The target is a thioredoxin from Bacillota: MIKELEKDTFKEDLQNGTVLVDFYSKTCGPCKMLSFILDDVDKTKGDDLSIIKIPFEENPDLVEEYGVEGYPTLIAFKDGEEVTRKAGLQQKPVILKMIEEAE

The starting design is a 77-residue minibinder: SMSLDERARLIARRMADLIAAKDEEEEAEEVDVEEFVKSAVGDSLSPADVKRLTARVQGYLREFLAEEYAKKRRRRQ

Computed backbone of the complex, before any changes:
């Protein structure tokens, strides 16, 4: 499943299995294309993956906490712990590999 | 061996399919074609070749999206 950030549940959501976090900007071309690719990834993984999208500019606290330097940035978590991250637009095979590393 | 033109068509087809999968989306003009091309080819091409490939992808993408919008109009009848 894929959803926008819900701050009141975010830290709990990270604890539940494999989570892919996408720090993005609404005015960013690469971010828009990544959103389309993430929709495709979500169709492939279904219930095995949670994708949480975080608007970069609206969440400076989370940006600082996770040391995110720009957008888009993908971070894969397993049971609340960061496994890997990649900055910039990524294609589906690379994203699936990030997810596999966090399974 | 795949030509630059054949490669551009494949990339543009992939982009068009991703964009068209979103119902009622008119946001294709907001995507960054060059960044998509860079991510698709990785380090396998020089910056100059990436720019040449991007220009061809942009041309095919416009054509393929026009086809996708035509299909959507037919389905909405």
């Amino acid at each position: 499943m894929i959803k926008e950030l819900e701050k009141d549940t975010f830290k709990e959501d990270l604890q539940n299995g494999t989570v892919l976090v996408d720090f993005y900007s609404k005015t960013c071309g690469p971010c828009k294309m990544l959103s389309f690719i993430l929709d495709d990834v979500d169709k492939t993984k279904g219930d095995d993956l949670s994708i949480i999208k975080i608007p970069f500019e609206e969440n400076p606290d989370l940006v600082e906490e996770y040391g995110v330097e720009g957008y888009p940035t993908l971070i894969a978590f397993k049971d609340g712990e960061e496994v890997t991250r990649k900055a910039g637009l990524q294609q589906k095979p690379v994203i699936l590999k990030m997810i596999e590393e966090a399974e | 061996s795949m030509s630059l033109d054949e490669r551009a068509r494949l990339i543009a087809r992939r982009m068009a399919d991703l964009i068209a999968a979103k119902d009622e989306e008119e946001e294709a003009e907001e995507v960054d074609v060059e960044e998509f091309v860079k991510s698709a080819v990785g380090d396998s091409l020089s910056p100059a070749d990436v720019k040449r490939l991007t220009a061809r992808v942009q041309g095919y993408l416009r054509e393929f999206l026009a086809e996708e919008y035509a299909k959507k109009r037919r389905r909405r009848q």

The site is a largely helical face of the target, with nonpolar Met33, Phe36 and Ile37 at its middle. Around them lie Gly29, Pro30, charged Lys32, Asp39 and Asp40, and a loop bearing Leu89 and Gln91. The binder meets this face with its first two helices and the loop between them. All structures and binding outcomes described here are computed; none comes from an experiment.

## Variant 1: D32Y

Binder Asp32, in the loop, rests against target Gly29 and Pro30. With D32Y, the modelled interaction is essentially unchanged, so the starting design stays. Tyrosine touches the same residues, and its ring apparently adds nothing useful there.

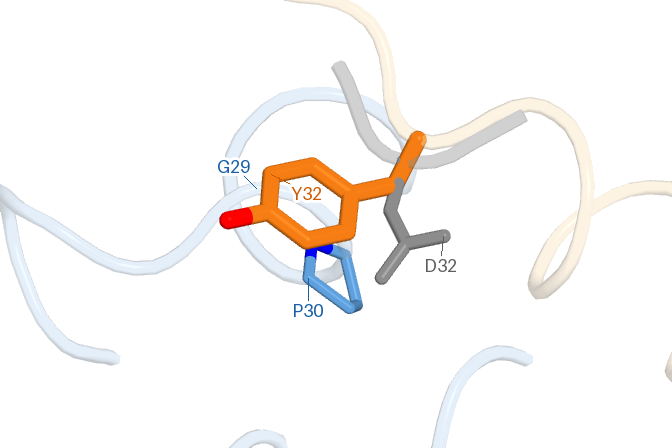
D32Y beside target Gly29 and Pro30, with the old side chain in gray, the new one in orange and target residues in blue. The close-ups each come from a single predicted structure, whose polar contacts are dashed; the text goes by what most predictions agree on, which may be fewer bonds.

## Variant 2: E26V

E26V replaces a binder loop glutamate that has no steady contact with the target. The modelled interaction gets much stronger, making this the best design so far. Val26 lies against target Lys32, and binder Ile19 now reaches target Met33. Lysine has a long hydrocarbon stem beneath its charge, which probably makes it a good partner for a compact nonpolar residue.

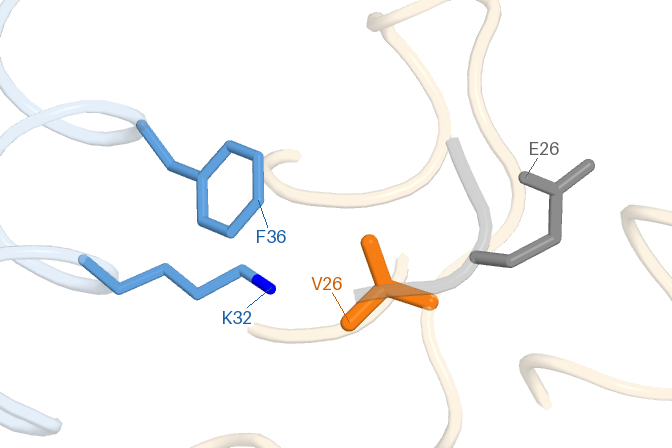
E26V with target Lys32 and Phe36.

## Variant 3: S39N

In the binder's second helix, Ser39 touches target Leu89 and hydrogen-bonds to Gln91. By the model, S39N is far less likely to bind, and serine is retained. Asparagine hydrogen-bonds to both Gln91 and the Leu89 backbone, but binder Arg14 loses its bond to Gln91, and Val26 shifts from target Lys32 to Phe36. Making room for the larger residue may cost more than its bonds return.

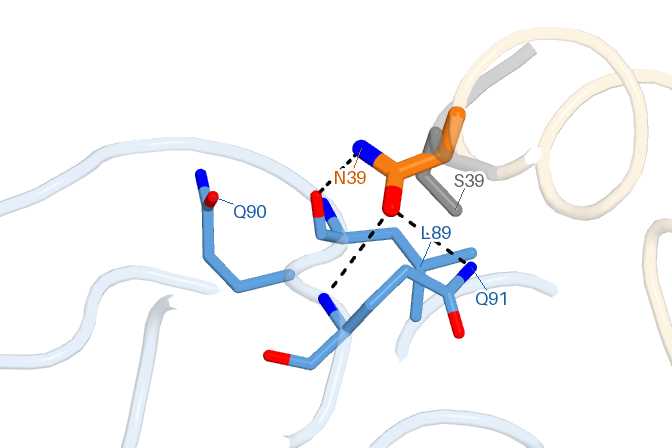
S39N with target Leu89, Gln90 and Gln91.

## Variant 4: E30D, F36Y and A40I

This variant combines E30D in the loop with F36Y and A40I in the second helix. Beforehand, binder Glu30 forms a salt bridge with target Lys32, binder Phe36 sits against target Met33, Ile37, Leu89 and Gln91, and binder Ala40 only grazes Gln91. The modelled interface improves, and all three substitutions are carried forward.

Asp30 gives up the salt bridge, Tyr36 keeps the ring's contacts and hydrogen-bonds to Gln91, and Ile40 leans on that same glutamine. Elsewhere, binder Arg14 trades Gln91 for a salt bridge with target Asp40, while binder Met15 and Val26 reach target Met33 and Phe36, respectively. This comparison alone cannot divide the credit.

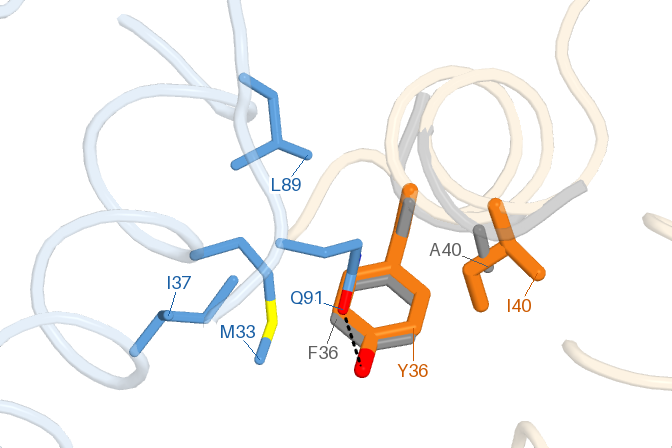
F36Y and A40I with target Met33, Ile37, Leu89 and Gln91.

## Variant 5: Y36F

Y36F reverses one of those substitutions, removing the hydroxyl from the binder tyrosine that bonds to target Gln91. The modelled interaction gets weaker, so Tyr36 stays. Phenylalanine has the same neighbours but lacks that hydrogen bond, and binder Val26 loses target Phe36. The hydroxyl therefore seems to help, perhaps by bonding or by adjusting how the ring sits.

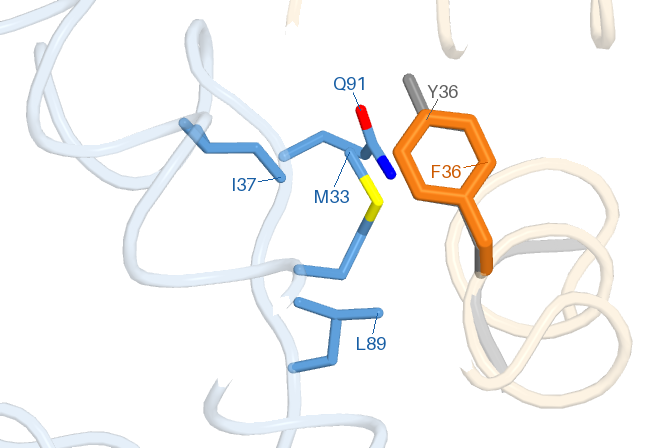
Y36F with target Met33, Ile37, Leu89 and Gln91.

## Variant 6: D32G

D32G removes the binder side chain lying against target Gly29 and Pro30. The modelled interface improves greatly, and this becomes the best design so far. The contacts do not explain it: Gly32 hardly reaches either residue, and binder Leu18 loses target Ile37. Glycine may allow a loop shape that neither aspartate nor tyrosine adopts easily.

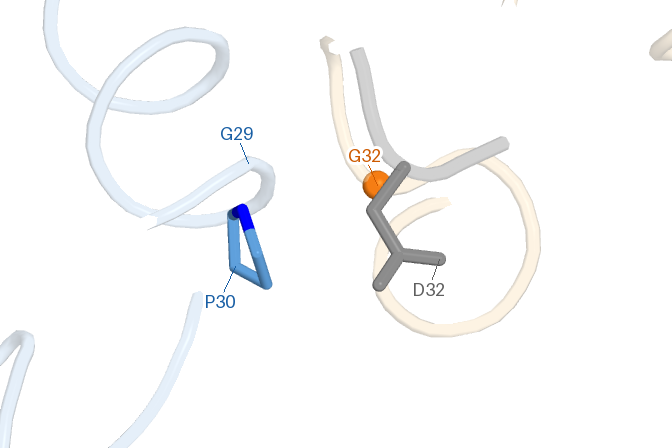
D32G with target Gly29 and Pro30.

## Variant 7: R14E

Arg14, in the binder's first helix, pairs with target Asp40 but also lies near the positive charge of target Lys92. After the charge reversal R14E, the modelled interaction is about as strong as before, and arginine stays. Glu14 merely brushes target Gln91. Relief from repulsion by Lys92 may offset the lost salt bridge.

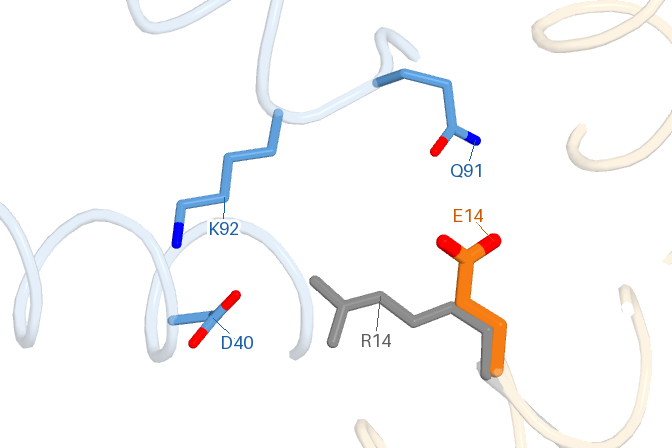
R14E with target Asp40, Gln91 and Lys92.

## Variant 8: S39V

S39V puts a branched, nonpolar residue where binder Ser39 meets target Leu89 and bonds to Gln91. The modelled interface deteriorates, and the substitution is dropped. Valine touches both residues without the hydrogen bond, while binder Ile40 parts from Gln91 and Val26 from target Lys32. As with asparagine, extra bulk probably disturbs the fit.

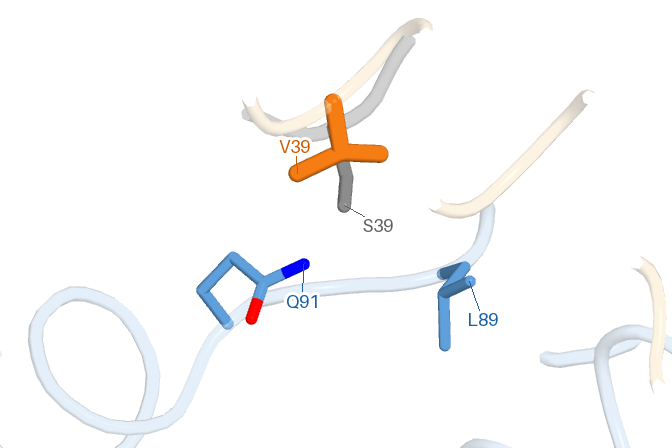
S39V with target Leu89 and Gln91.

## Variant 9: R14M

R14M removes the charge from binder Arg14, the partner of target Asp40 and neighbour of Lys92. The model finds this variant less likely to bind, so it is set aside. Met14 only skims target Gln91. The missing salt bridge cannot be the whole reason, since glutamate also lacks it; a charge of either sign may suit a position near both an acid and a base.

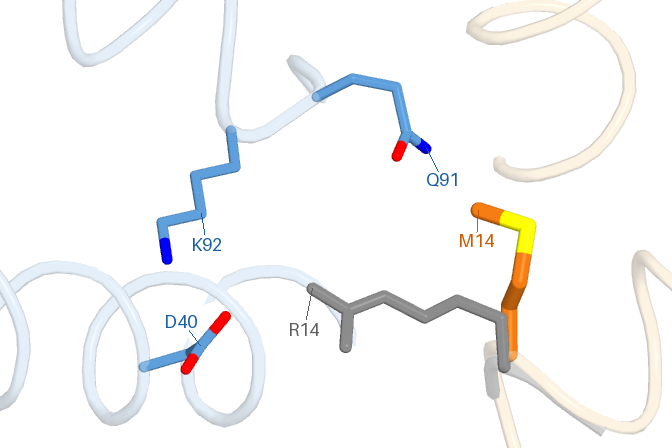
R14M with target Asp40, Gln91 and Lys92.

## Variant 10: K22S

Binder Lys22, in the loop, lies against target Phe36 and forms a salt bridge with Asp39. K22S makes no appreciable difference to the modelled interaction, and lysine remains. Serine keeps the Phe36 contact but loses Asp39, and binder Glu24 replaces Val31 against target Lys32. The salt bridge seems to contribute little, as is common where water competes for charged groups.

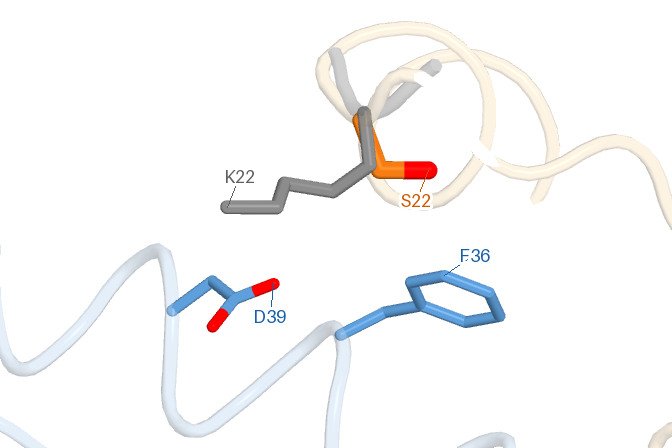
K22S with target Phe36 and Asp39.

## Variant 11: Y36W

Y36W enlarges the binder ring that sits among target Met33, Ile37, Leu89 and Gln91. A much weaker modelled interaction results, and tyrosine is kept. Tryptophan touches the same residues, but binder Leu18 loses target Met33 and Asp40, and Val26 loses target Phe36. The double ring probably props other parts of the binder away from the surface.

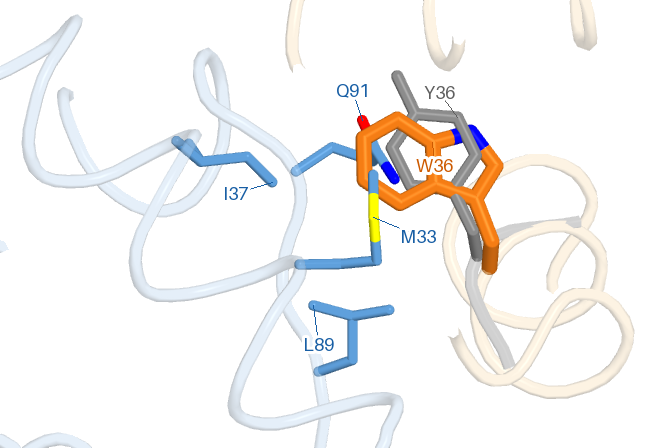
Y36W with target Met33, Ile37, Leu89 and Gln91.

## Variant 12: I19D

Ile19, in the binder's first helix, covers target Met33 and Phe36. With I19D, the design is far less likely to bind, by the model, and isoleucine stays. The variant cannot be placed reliably on the target, so its contacts are unknown. Pressing a carboxylate against this nonpolar patch would presumably strip away its water without supplying a partner.

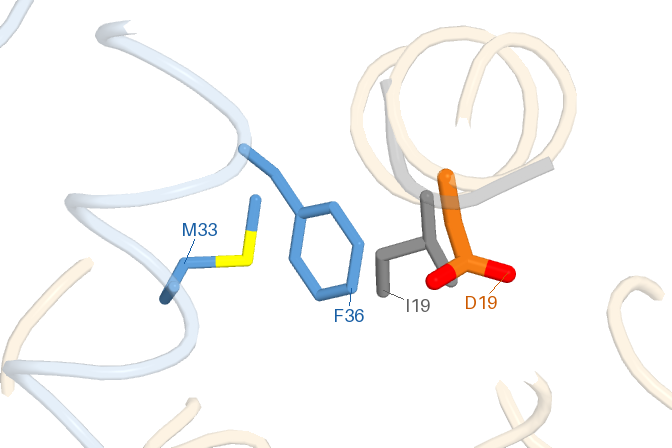
I19D, laid onto the earlier design's pose, with target Met33 and Phe36.

## Variant 13: S39F

S39F exchanges binder Ser39, next to target Leu89 and bonded to Gln91, for an aromatic residue. The modelled interface deteriorates sharply, and serine again stays. Phenylalanine spreads over target Leu89, Gln90 and Gln91 without the hydrogen bond. Binder Val26 and Val31 both leave target Lys32, and Leu18 replaces Tyr36 against target Ile37. All three larger residues at position 39 separate Val26 from Lys32, which suggests that bulk here shifts the binder.

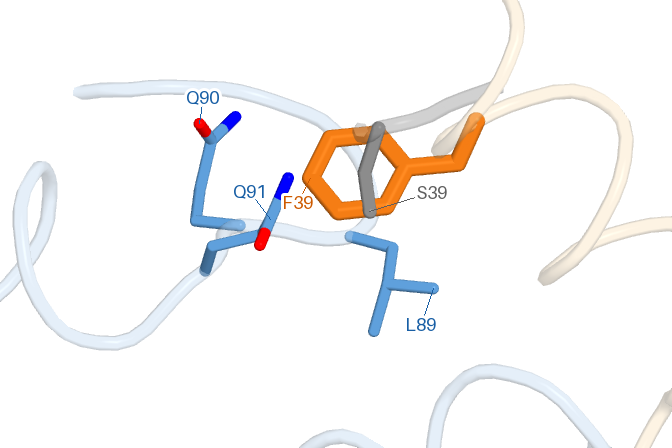
S39F with target Leu89, Gln90 and Gln91.

## Variant 14: I40K

I40K introduces a charge where binder Ile40 leans on target Gln91. The modelled interaction holds roughly steady, leaving the best design so far in place. Lysine makes the same contact, probably through its stem, with its charged tip free to face water.

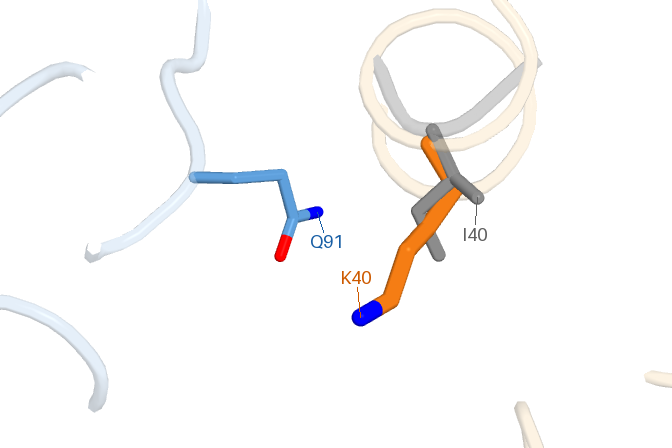
I40K with target Gln91.

## Variant 15: R14Y

R14Y places a neutral ring where binder Arg14 pairs with target Asp40 near Lys92. The modelled interaction weakens, and the substitution is not kept. Tyr14 scarcely reaches Asp40, although binder Tyr36 regains a hydrogen bond to target Gln91 that the best design so far lacks. The result fits a preference for charge at position 14.

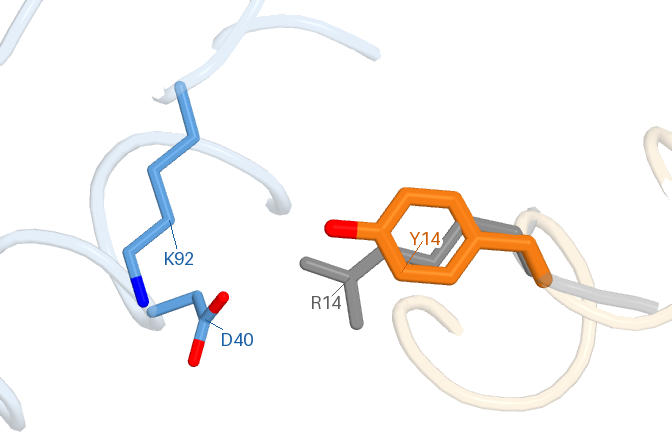
R14Y with target Asp40 and Lys92.

## Variant 16: R14L, I19M and E35D

R14L, I19M and E35D together alter binder Arg14, paired with target Asp40; Ile19, on target Met33 and Phe36; and Glu35, in the second helix against target Pro30. According to the model, the combination is less likely to bind, and none of it is carried forward. Met19 and Asp35 keep their predecessors' partners, whereas Leu14 has no lasting contact. Losing the charge at position 14 is a plausible cause, but the other substitutions may share the blame.

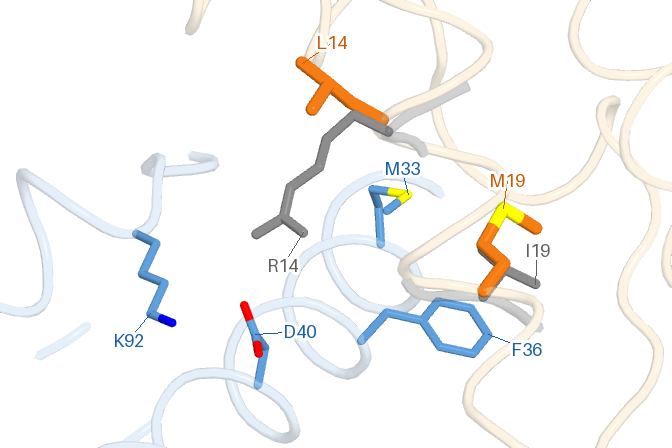
I19M and R14L with target Met33, Phe36, Asp40 and Lys92.

## The best design and what the target favors

The best design overall is variant 6, carrying E26V, E30D, D32G, F36Y and A40I: SMSLDERARLIARRMADLIAAKDEEVEAEDVGVEEYVKSIVGDSLSPADVKRLTARVQGYLREFLAEEYAKKRRRRQ

Its modelled interaction is much stronger than that of the starting design, and its interface is predicted with confidence.

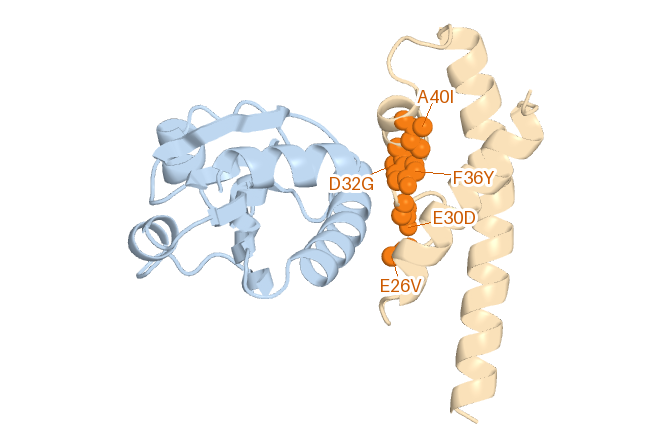
The final complex, with the target in pale blue, the binder in pale orange and side chains that differ from the start as orange spheres.

The predictions favor nonpolar cover for target Met33, Phe36 and Ile37, supplied by binder Met15, Leu18, Ile19 and Tyr36 and extended toward target Lys32 by Val26 and Val31. At binder position 36 they prefer tyrosine to the other rings tried. They also favor a small, hydrogen-bonding serine at position 39, facing target Leu89 and Gln91, glycine at loop position 32 and, more tentatively, a charged residue at position 14. Binder positions 22 and 40 appear more forgiving, accepting serine and lysine, respectively.

The changes to avoid, by these predictions, are aspartate at binder position 19, tryptophan at 36, larger residues at 39 and uncharged, hydrophobic ones at 14. Side chains that fit without unsettling the rest of the interface appear to serve better than those that simply add local contacts.